The starting design was a 79-residue minibinder set against an isochorismatase-like domain-containing protein from Campylobacter.

Target sequence: MKTAIMIDMQDSLLNVMYNSDKLIDETMLLLKGLEILDVNLITTEQYPKGLGKTSEKFSEFLKNPTFEKIEFSCLKNQKIKQECMKFDEFIIFGIEAHICVLQTIKDLLSLGKKVTLIDTCTSSRSKKDKKTAINHIRTLGVEISSVQSVLFEILGDSKHPKFKEISNLIK

Starting binder sequence: RSSTYKVRALATLPDGEELDVSLYVRVNPDGTVTVSGSADDDDFPPDIQTLPLREDNTFTLPDGTRIRIVEVERLVYDR

The binder laid its strands against a helix of the target. Binder Y24 lay across target D21, K22 and D25 and hydrogen-bonded to D25, which also met binder R74 and V76. Binder Y77 rested against target D21, I24 and K57 and hydrogen-bonded to D21, as did binder S36, while binder T4 leaned on the same aspartate. Binder S38 and A39 made backbone hydrogen bonds with target N19 and K22, respectively. In a loop, binder D41 hydrogen-bonded to target N19 and formed salt bridges with K22 and K130.

All structures and effects described here were computed, not measured by experiment. Every mutation was made in the binder, and each mutant was compared with its parent, the best design up to that point.

## Mutant 1: P45D and Y77W

Following P45D in a loop and Y77W on strand 6, predicted affinity increased. Proline had made no lasting contact, whereas D45 lay against target Y18, hydrogen-bonded to it and paired its negative charge with target K127. Binder D41 also gained a hydrogen bond to Y18. W77 merely reproduced the tyrosine's contacts, which suggested that the loop supplied the gain. This mutant became the parent.

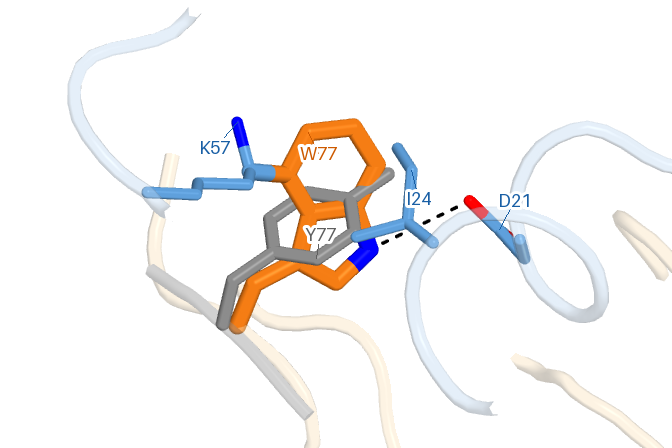
Y77W beside target D21, I24 and K57, with the old side chain gray, the new one orange and target residues blue. Only one of the repeated predictions is pictured each time, with dashes for its possible hydrogen bonds; only those that persist from model to model count as bonds in the text.

## Mutant 2: W77Y

In the W77Y variant, the modelled interaction was strengthened. Both rings touched target D21, I24 and K57 and hydrogen-bonded to D21, so the contacts did not explain the preference. The reversal did isolate P45D as the helpful part of the previous pair. The new parent kept D45 and Y77.

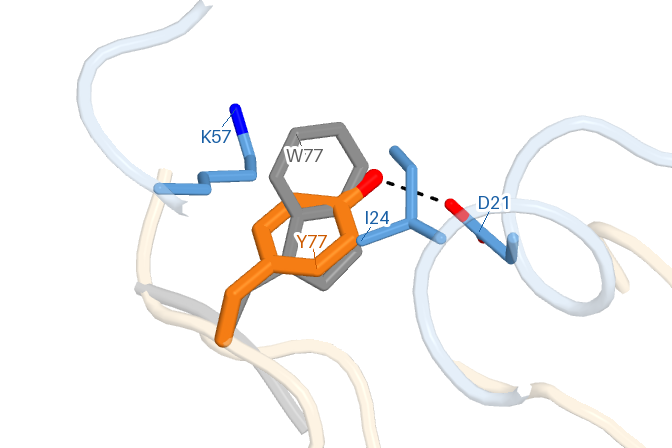
W77Y with target D21, I24 and K57.

## Mutant 3: S3K and S38P

Computationally, the binder carrying S3K on strand 1 and S38P on strand 3 bound far less favorably than the parent. Position 3 stayed clear of the target, and P38 kept the backbone hydrogen bond to target N19. However, binder D41 lost its bond to target Y18, and binder Y77 no longer pressed against target D21, although binder R26 gained a salt bridge there. Proline may have distorted the strand, but its effect was not isolated.

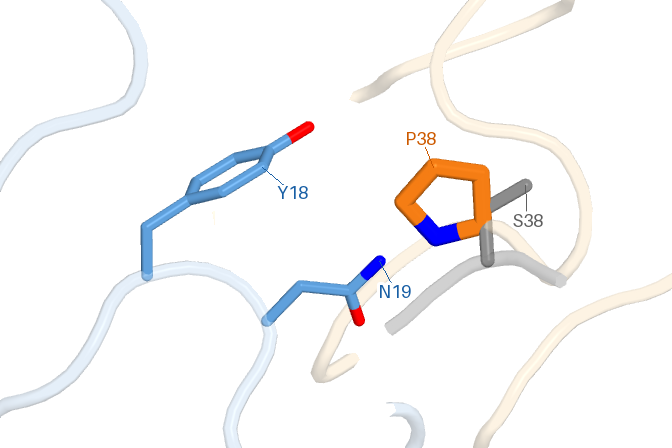
S38P with target Y18 and N19.

## Mutant 4: K6Y and L19R

Under K6Y on strand 1 and L19R on strand 2, predicted affinity went down sharply. K6 had only grazed target D25, and neither new side chain held a contact. Binder D41 again lost its hydrogen bond to target Y18. Removing a positive charge near D25 might have contributed, but the contacts hardly accounted for so large a drop.

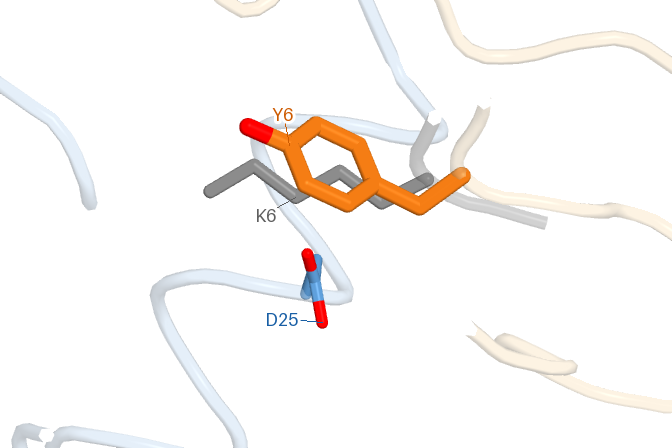
K6Y with target D25.

## Mutant 5: D41W and D45E

The loop mutations D41W and D45E amounted to a probable large impairment of binding. D41 had hydrogen-bonded to target Y18 and formed a salt bridge with target K22; the bulky, uncharged tryptophan did neither. E45 kept the polar links to target Y18 and K127 but no longer nestled against Y18. Losing the aspartate at 41 seemed the likelier cause.

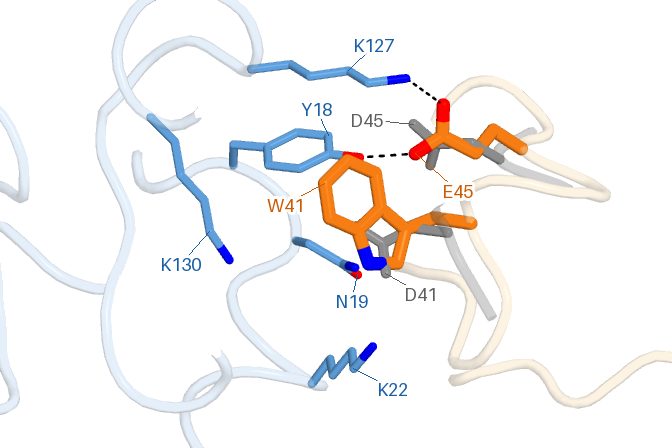
D41W and D45E with target Y18, N19, K22, K127 and K130.

## Mutant 6: Y24W and R74K

What Y24W on strand 2 and R74K on strand 6 produced was much weaker predicted binding. The mutant could not be placed reliably, so its contacts were unknown. In the parent, both residues held target D25, Y24 by a hydrogen bond and R74 by a salt bridge. Tryptophan lacks the hydroxyl and lysine has less reach than arginine, so either could have loosened that hold.

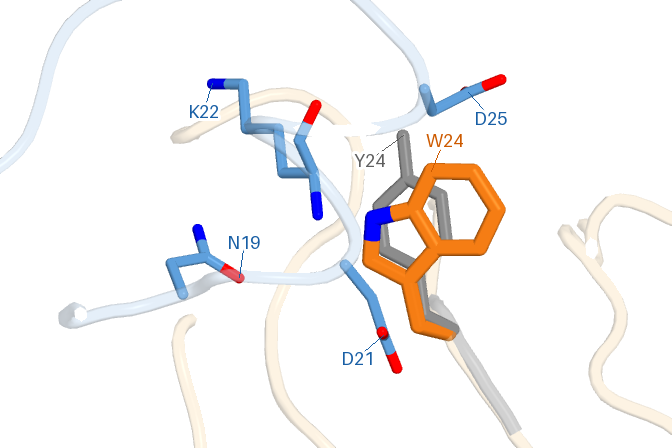
Y24W, laid onto the parent's pose, with target N19, D21, K22 and D25.

## Mutant 7: Y24M and R26A

Following Y24M and R26A, both on strand 2, computed affinity decreased steeply. No trustworthy binding position emerged. R26 had made no stable contact in the parent, so suspicion fell on position 24, where flexible methionine offered neither a flat ring for the target helix nor a hydroxyl for target D25.

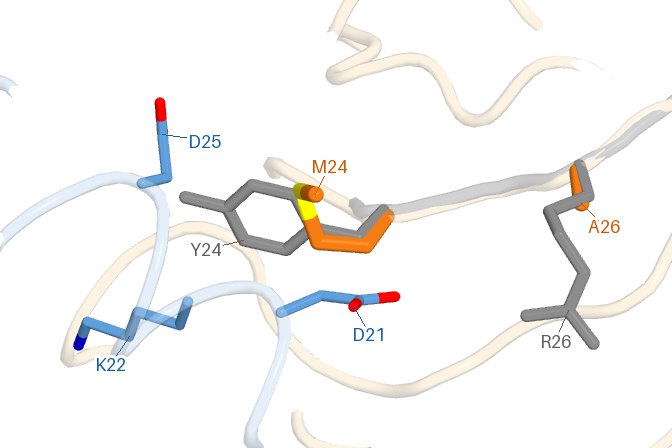
Y24M and R26A, laid onto the parent's pose, with target D21, K22 and D25.

## Mutant 8: R26P and R79Y

In the variant with R26P on strand 2 and R79Y at the end of strand 6, the predicted interaction was greatly weakened. Its placement was uncertain, although R26 had held no contact and R79 had only brushed target D21. Proline lacks the backbone NH used in strand pairing and may have disturbed the sheet near binder Y24. Removing positive charges near an acidic surface was another possibility.

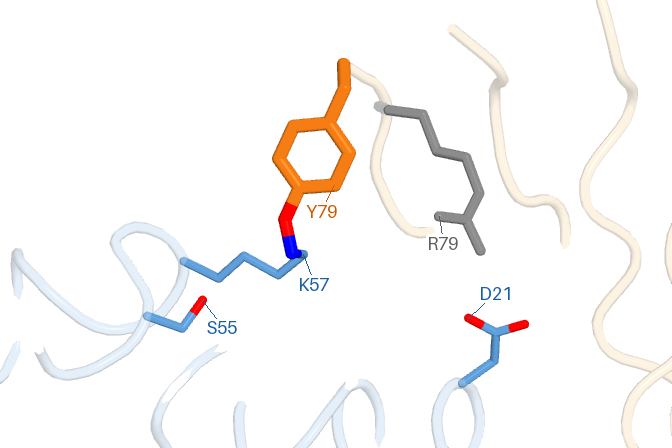
R79Y with target D21, S55 and K57.

## Mutant 9: D45F and R79Q

Computationally, the binder carrying D45F in the loop and R79Q on strand 6 bound more favorably than the parent. F45 gave up the aspartate's hydrogen bond to target Y18 and salt bridge with target K127, and instead settled against Y18 and N19. Q79 left target D21 alone, and binder T4 also lost touch with it. Covering the target loop with an aromatic ring plausibly outweighed exposed polar bonds, which compete with water, though neither mutation was tested alone. Both were carried into the new parent.

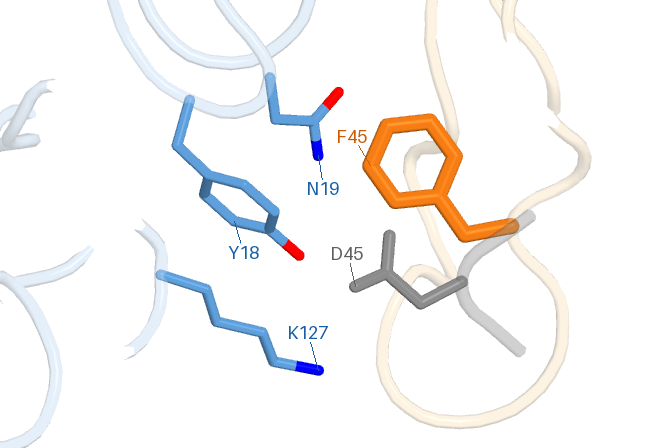
D45F with target Y18, N19 and K127.

## Mutant 10: Y77F

Under Y77F on strand 6, expected affinity went down markedly. Phenylalanine still lay against target I24 and K57 but lost all contact with target D21, including the hydrogen bond. Since only a hydroxyl had been removed, this position appeared to need a donor as well as a ring. Tryptophan, which had kept the bond, fitted that reading.

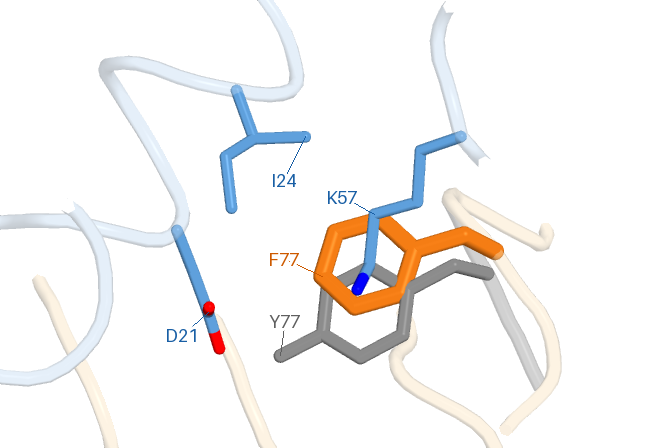
Y77F with target D21, I24 and K57.

## Mutant 11: Y24T and F45Y

Y24T on strand 2 with F45Y in the loop was a probable severe impairment of binding, and the modelled arrangement was unreliable. Threonine has a hydroxyl but was presumably too short to span target D21, K22 and D25. Y45 retained a ring of the kind that had covered target Y18 and N19, but its own effect could not be separated.

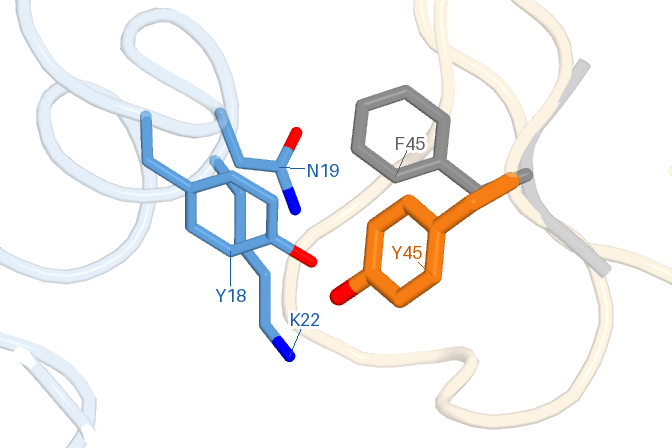
F45Y, laid onto the parent's pose, with target Y18, N19 and K22.

## Mutant 12: Y24W and V76I

What Y24W on strand 2 and V76I on strand 6 produced was far weaker computed binding, with no dependable placement. Y24 and V76 had both rested against target D25, so enlarging them may have crowded that spot. Tryptophan at 24 had now fared badly alongside different partner mutations, which cast suspicion on it.

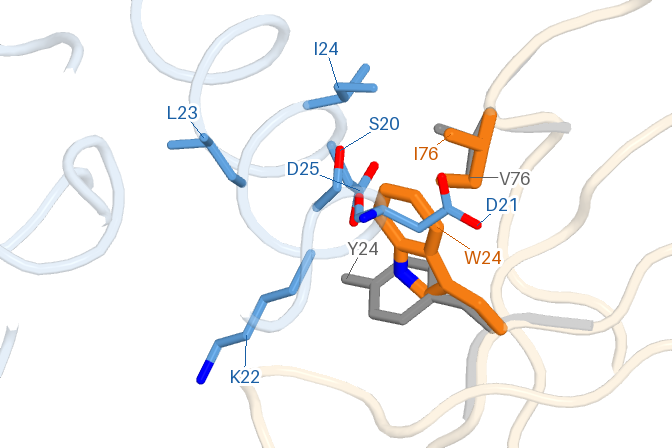
Y24W and V76I, laid onto the parent's pose, with target residues S20 through D25.

## Mutant 13: Y24A and S36N

Following Y24A on strand 2 and S36N on strand 3, predicted affinity decreased greatly. How the mutant sat remained unresolved. Alanine removed the ring that had covered the target helix, while asparagine replaced the small serine that had hydrogen-bonded to target D21. Either change could have undermined the center of the interface.

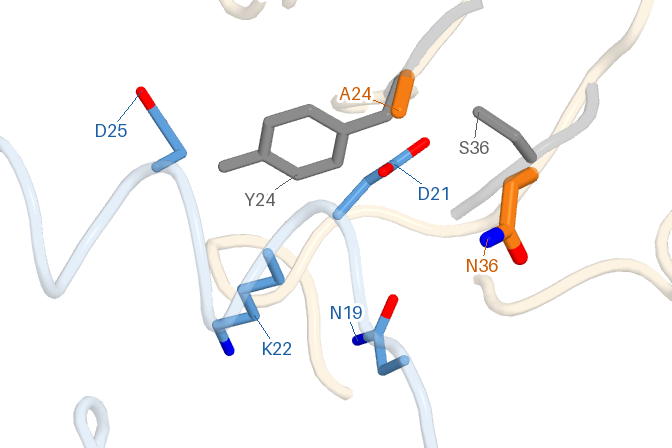
Y24A and S36N, laid onto the parent's pose, with target N19, D21, K22 and D25.

## Mutant 14: S36Q and F45V

In the variant with S36Q on strand 3 and F45V in the loop, the modelled interaction was weakened. The binder shifted. The longer Q36 traded serine's bond to target D21 for contact with target Y18 and a hydrogen bond to the N19 backbone, while the smaller V45 reached neither Y18 nor N19.

Binder S38 lost its bond to N19, and binder D41 its links to Y18 and K22. New contacts from binder T4 and R26 to D21, and a backbone hydrogen bond between binder D42 and Y18, apparently did not compensate.

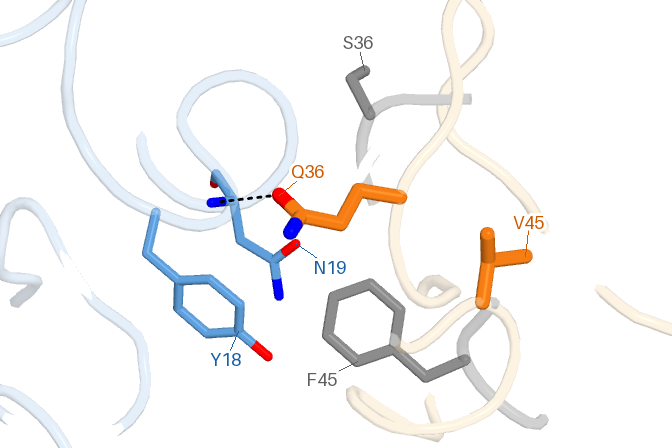
S36Q and F45V with target Y18 and N19, the parent laid onto the mutant's pose.

## Mutant 15: K6L and R74L

Computationally, the binder carrying K6L on strand 1 and R74L on strand 6 bound much less favorably than the parent. It found no convincing position on the target. R74 had formed a salt bridge with target D25, and K6 had skimmed the same residue. Leucines probably left that acid without a countercharge.

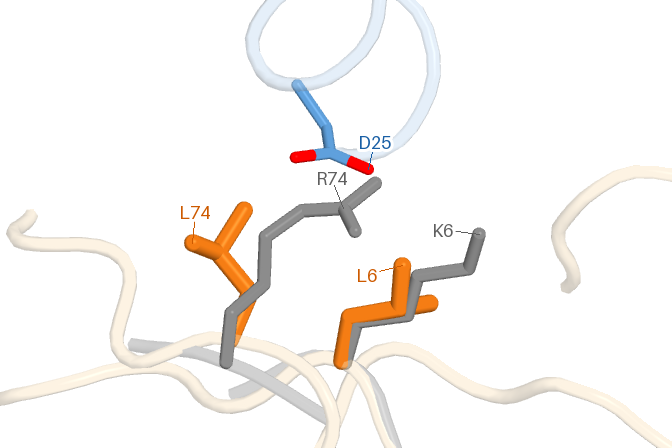
R74L and K6L, laid onto the parent's pose, with target D25.

## Mutant 16: D41L and D42P

Under the loop mutations D41L and D42P, predicted affinity went down substantially. L41 lost the aspartate's hold on target Y18 and K22, and P42 lost a faint contact with target K127. The binder moved, pulling its A39 off K22 and its F45 off target Y18 and N19, although binder T4 reached target D21 and binder D43 paired with K127. As with D41W, the missing carboxylate was a likely cause; proline may also have reshaped the loop.

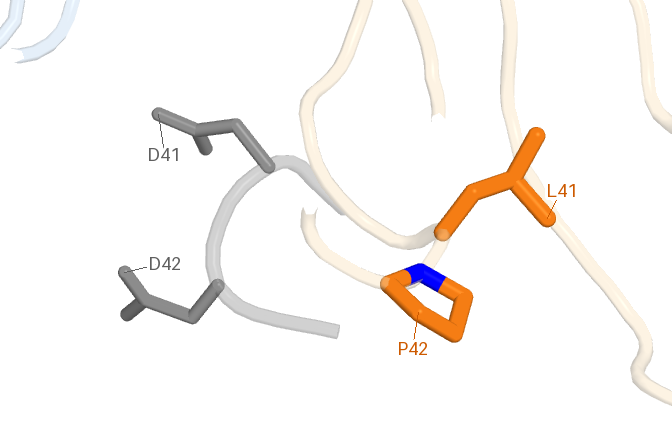
D41L and D42P, with the parent laid onto the mutant's pose.

## Mutant 17: A39S

The loop mutation A39S was a probable major impairment of binding. Serine kept the backbone hydrogen bond to target K22, and binder T4 regained contact with target D21, but binder D41 lost its hydrogen bond to target Y18. The added hydroxyl may have nudged the loop, though the contacts only partly explained the drop.

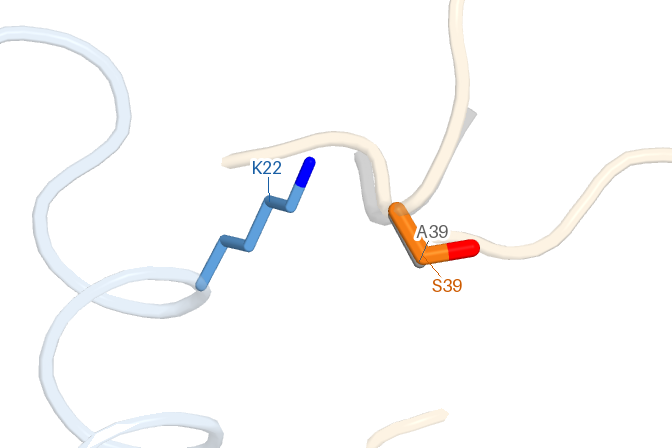
A39S with target K22.

## Mutant 18: Y24N

What Y24N on strand 2 produced was far weaker predicted binding, with no reliable placement. Here position 24 was changed alone. Asparagine can donate a hydrogen bond, but it lacks the reach and broad face with which tyrosine had covered target D21, K22 and D25. Together with the earlier replacements, this suggested that tyrosine's shape and hydroxyl suited the site as a combination.

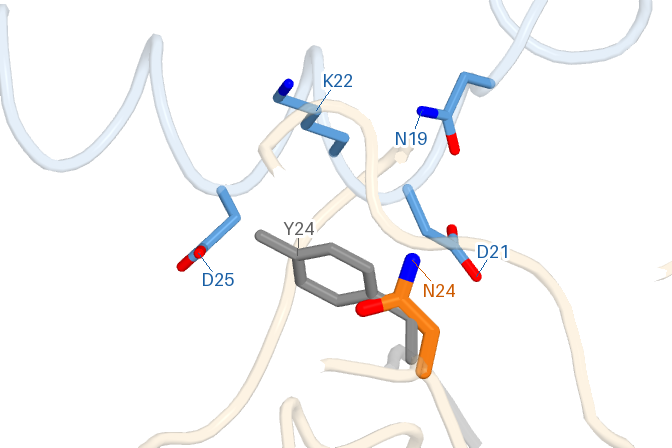
Y24N, laid onto the parent's pose, with target N19, D21, K22 and D25.

## The final design and what the target wants

The best design was mutant 9, which differed from the start by P45F and R79Q. It was predicted to bind far better than the starting design, and its interface was modelled with confidence.

Final binder sequence: RSSTYKVRALATLPDGEELDVSLYVRVNPDGTVTVSGSADDDDFFPDIQTLPLREDNTFTLPDGTRIRIVEVERLVYDQ

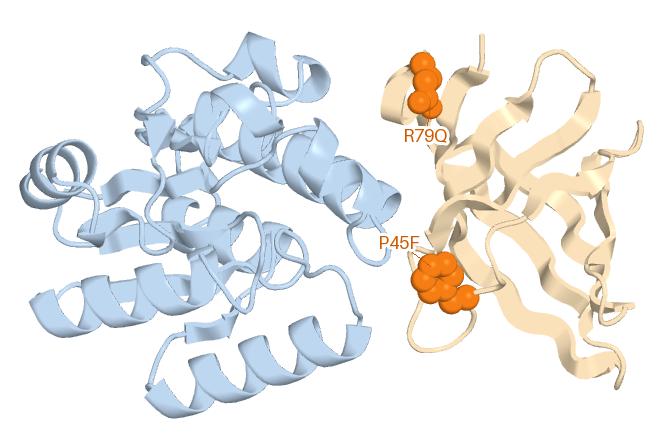
The whole final complex, with the target pale blue, the binder pale orange and side chains that differ from the start as orange spheres.

Against the target helix, the predictions favored tyrosines at binder positions 24 and 77, each laying a ring on the surface and hydrogen-bonding to an aspartate, D25 and D21 respectively. The best design supported them with a positive R74 and a compact V76 at target D25, and a small polar S36 at target D21, although those positions were changed only alongside others.

At target Y18, N19 and K22, the predictions favored an acidic side chain at binder position 41 and alanine over serine at 39, with backbone hydrogen bonds from positions 38 and 39 intact. Position 45 did best with phenylalanine covering Y18 and N19, in company with Q79; aspartate there also improved on proline.

The predictions argued against replacing Y24, removing the hydroxyl of Y77, or swapping the charges at 41 and 74 for hydrophobic groups. New prolines in the contacting strands or loop also accompanied large losses, as did some mutations at positions that hardly met the target.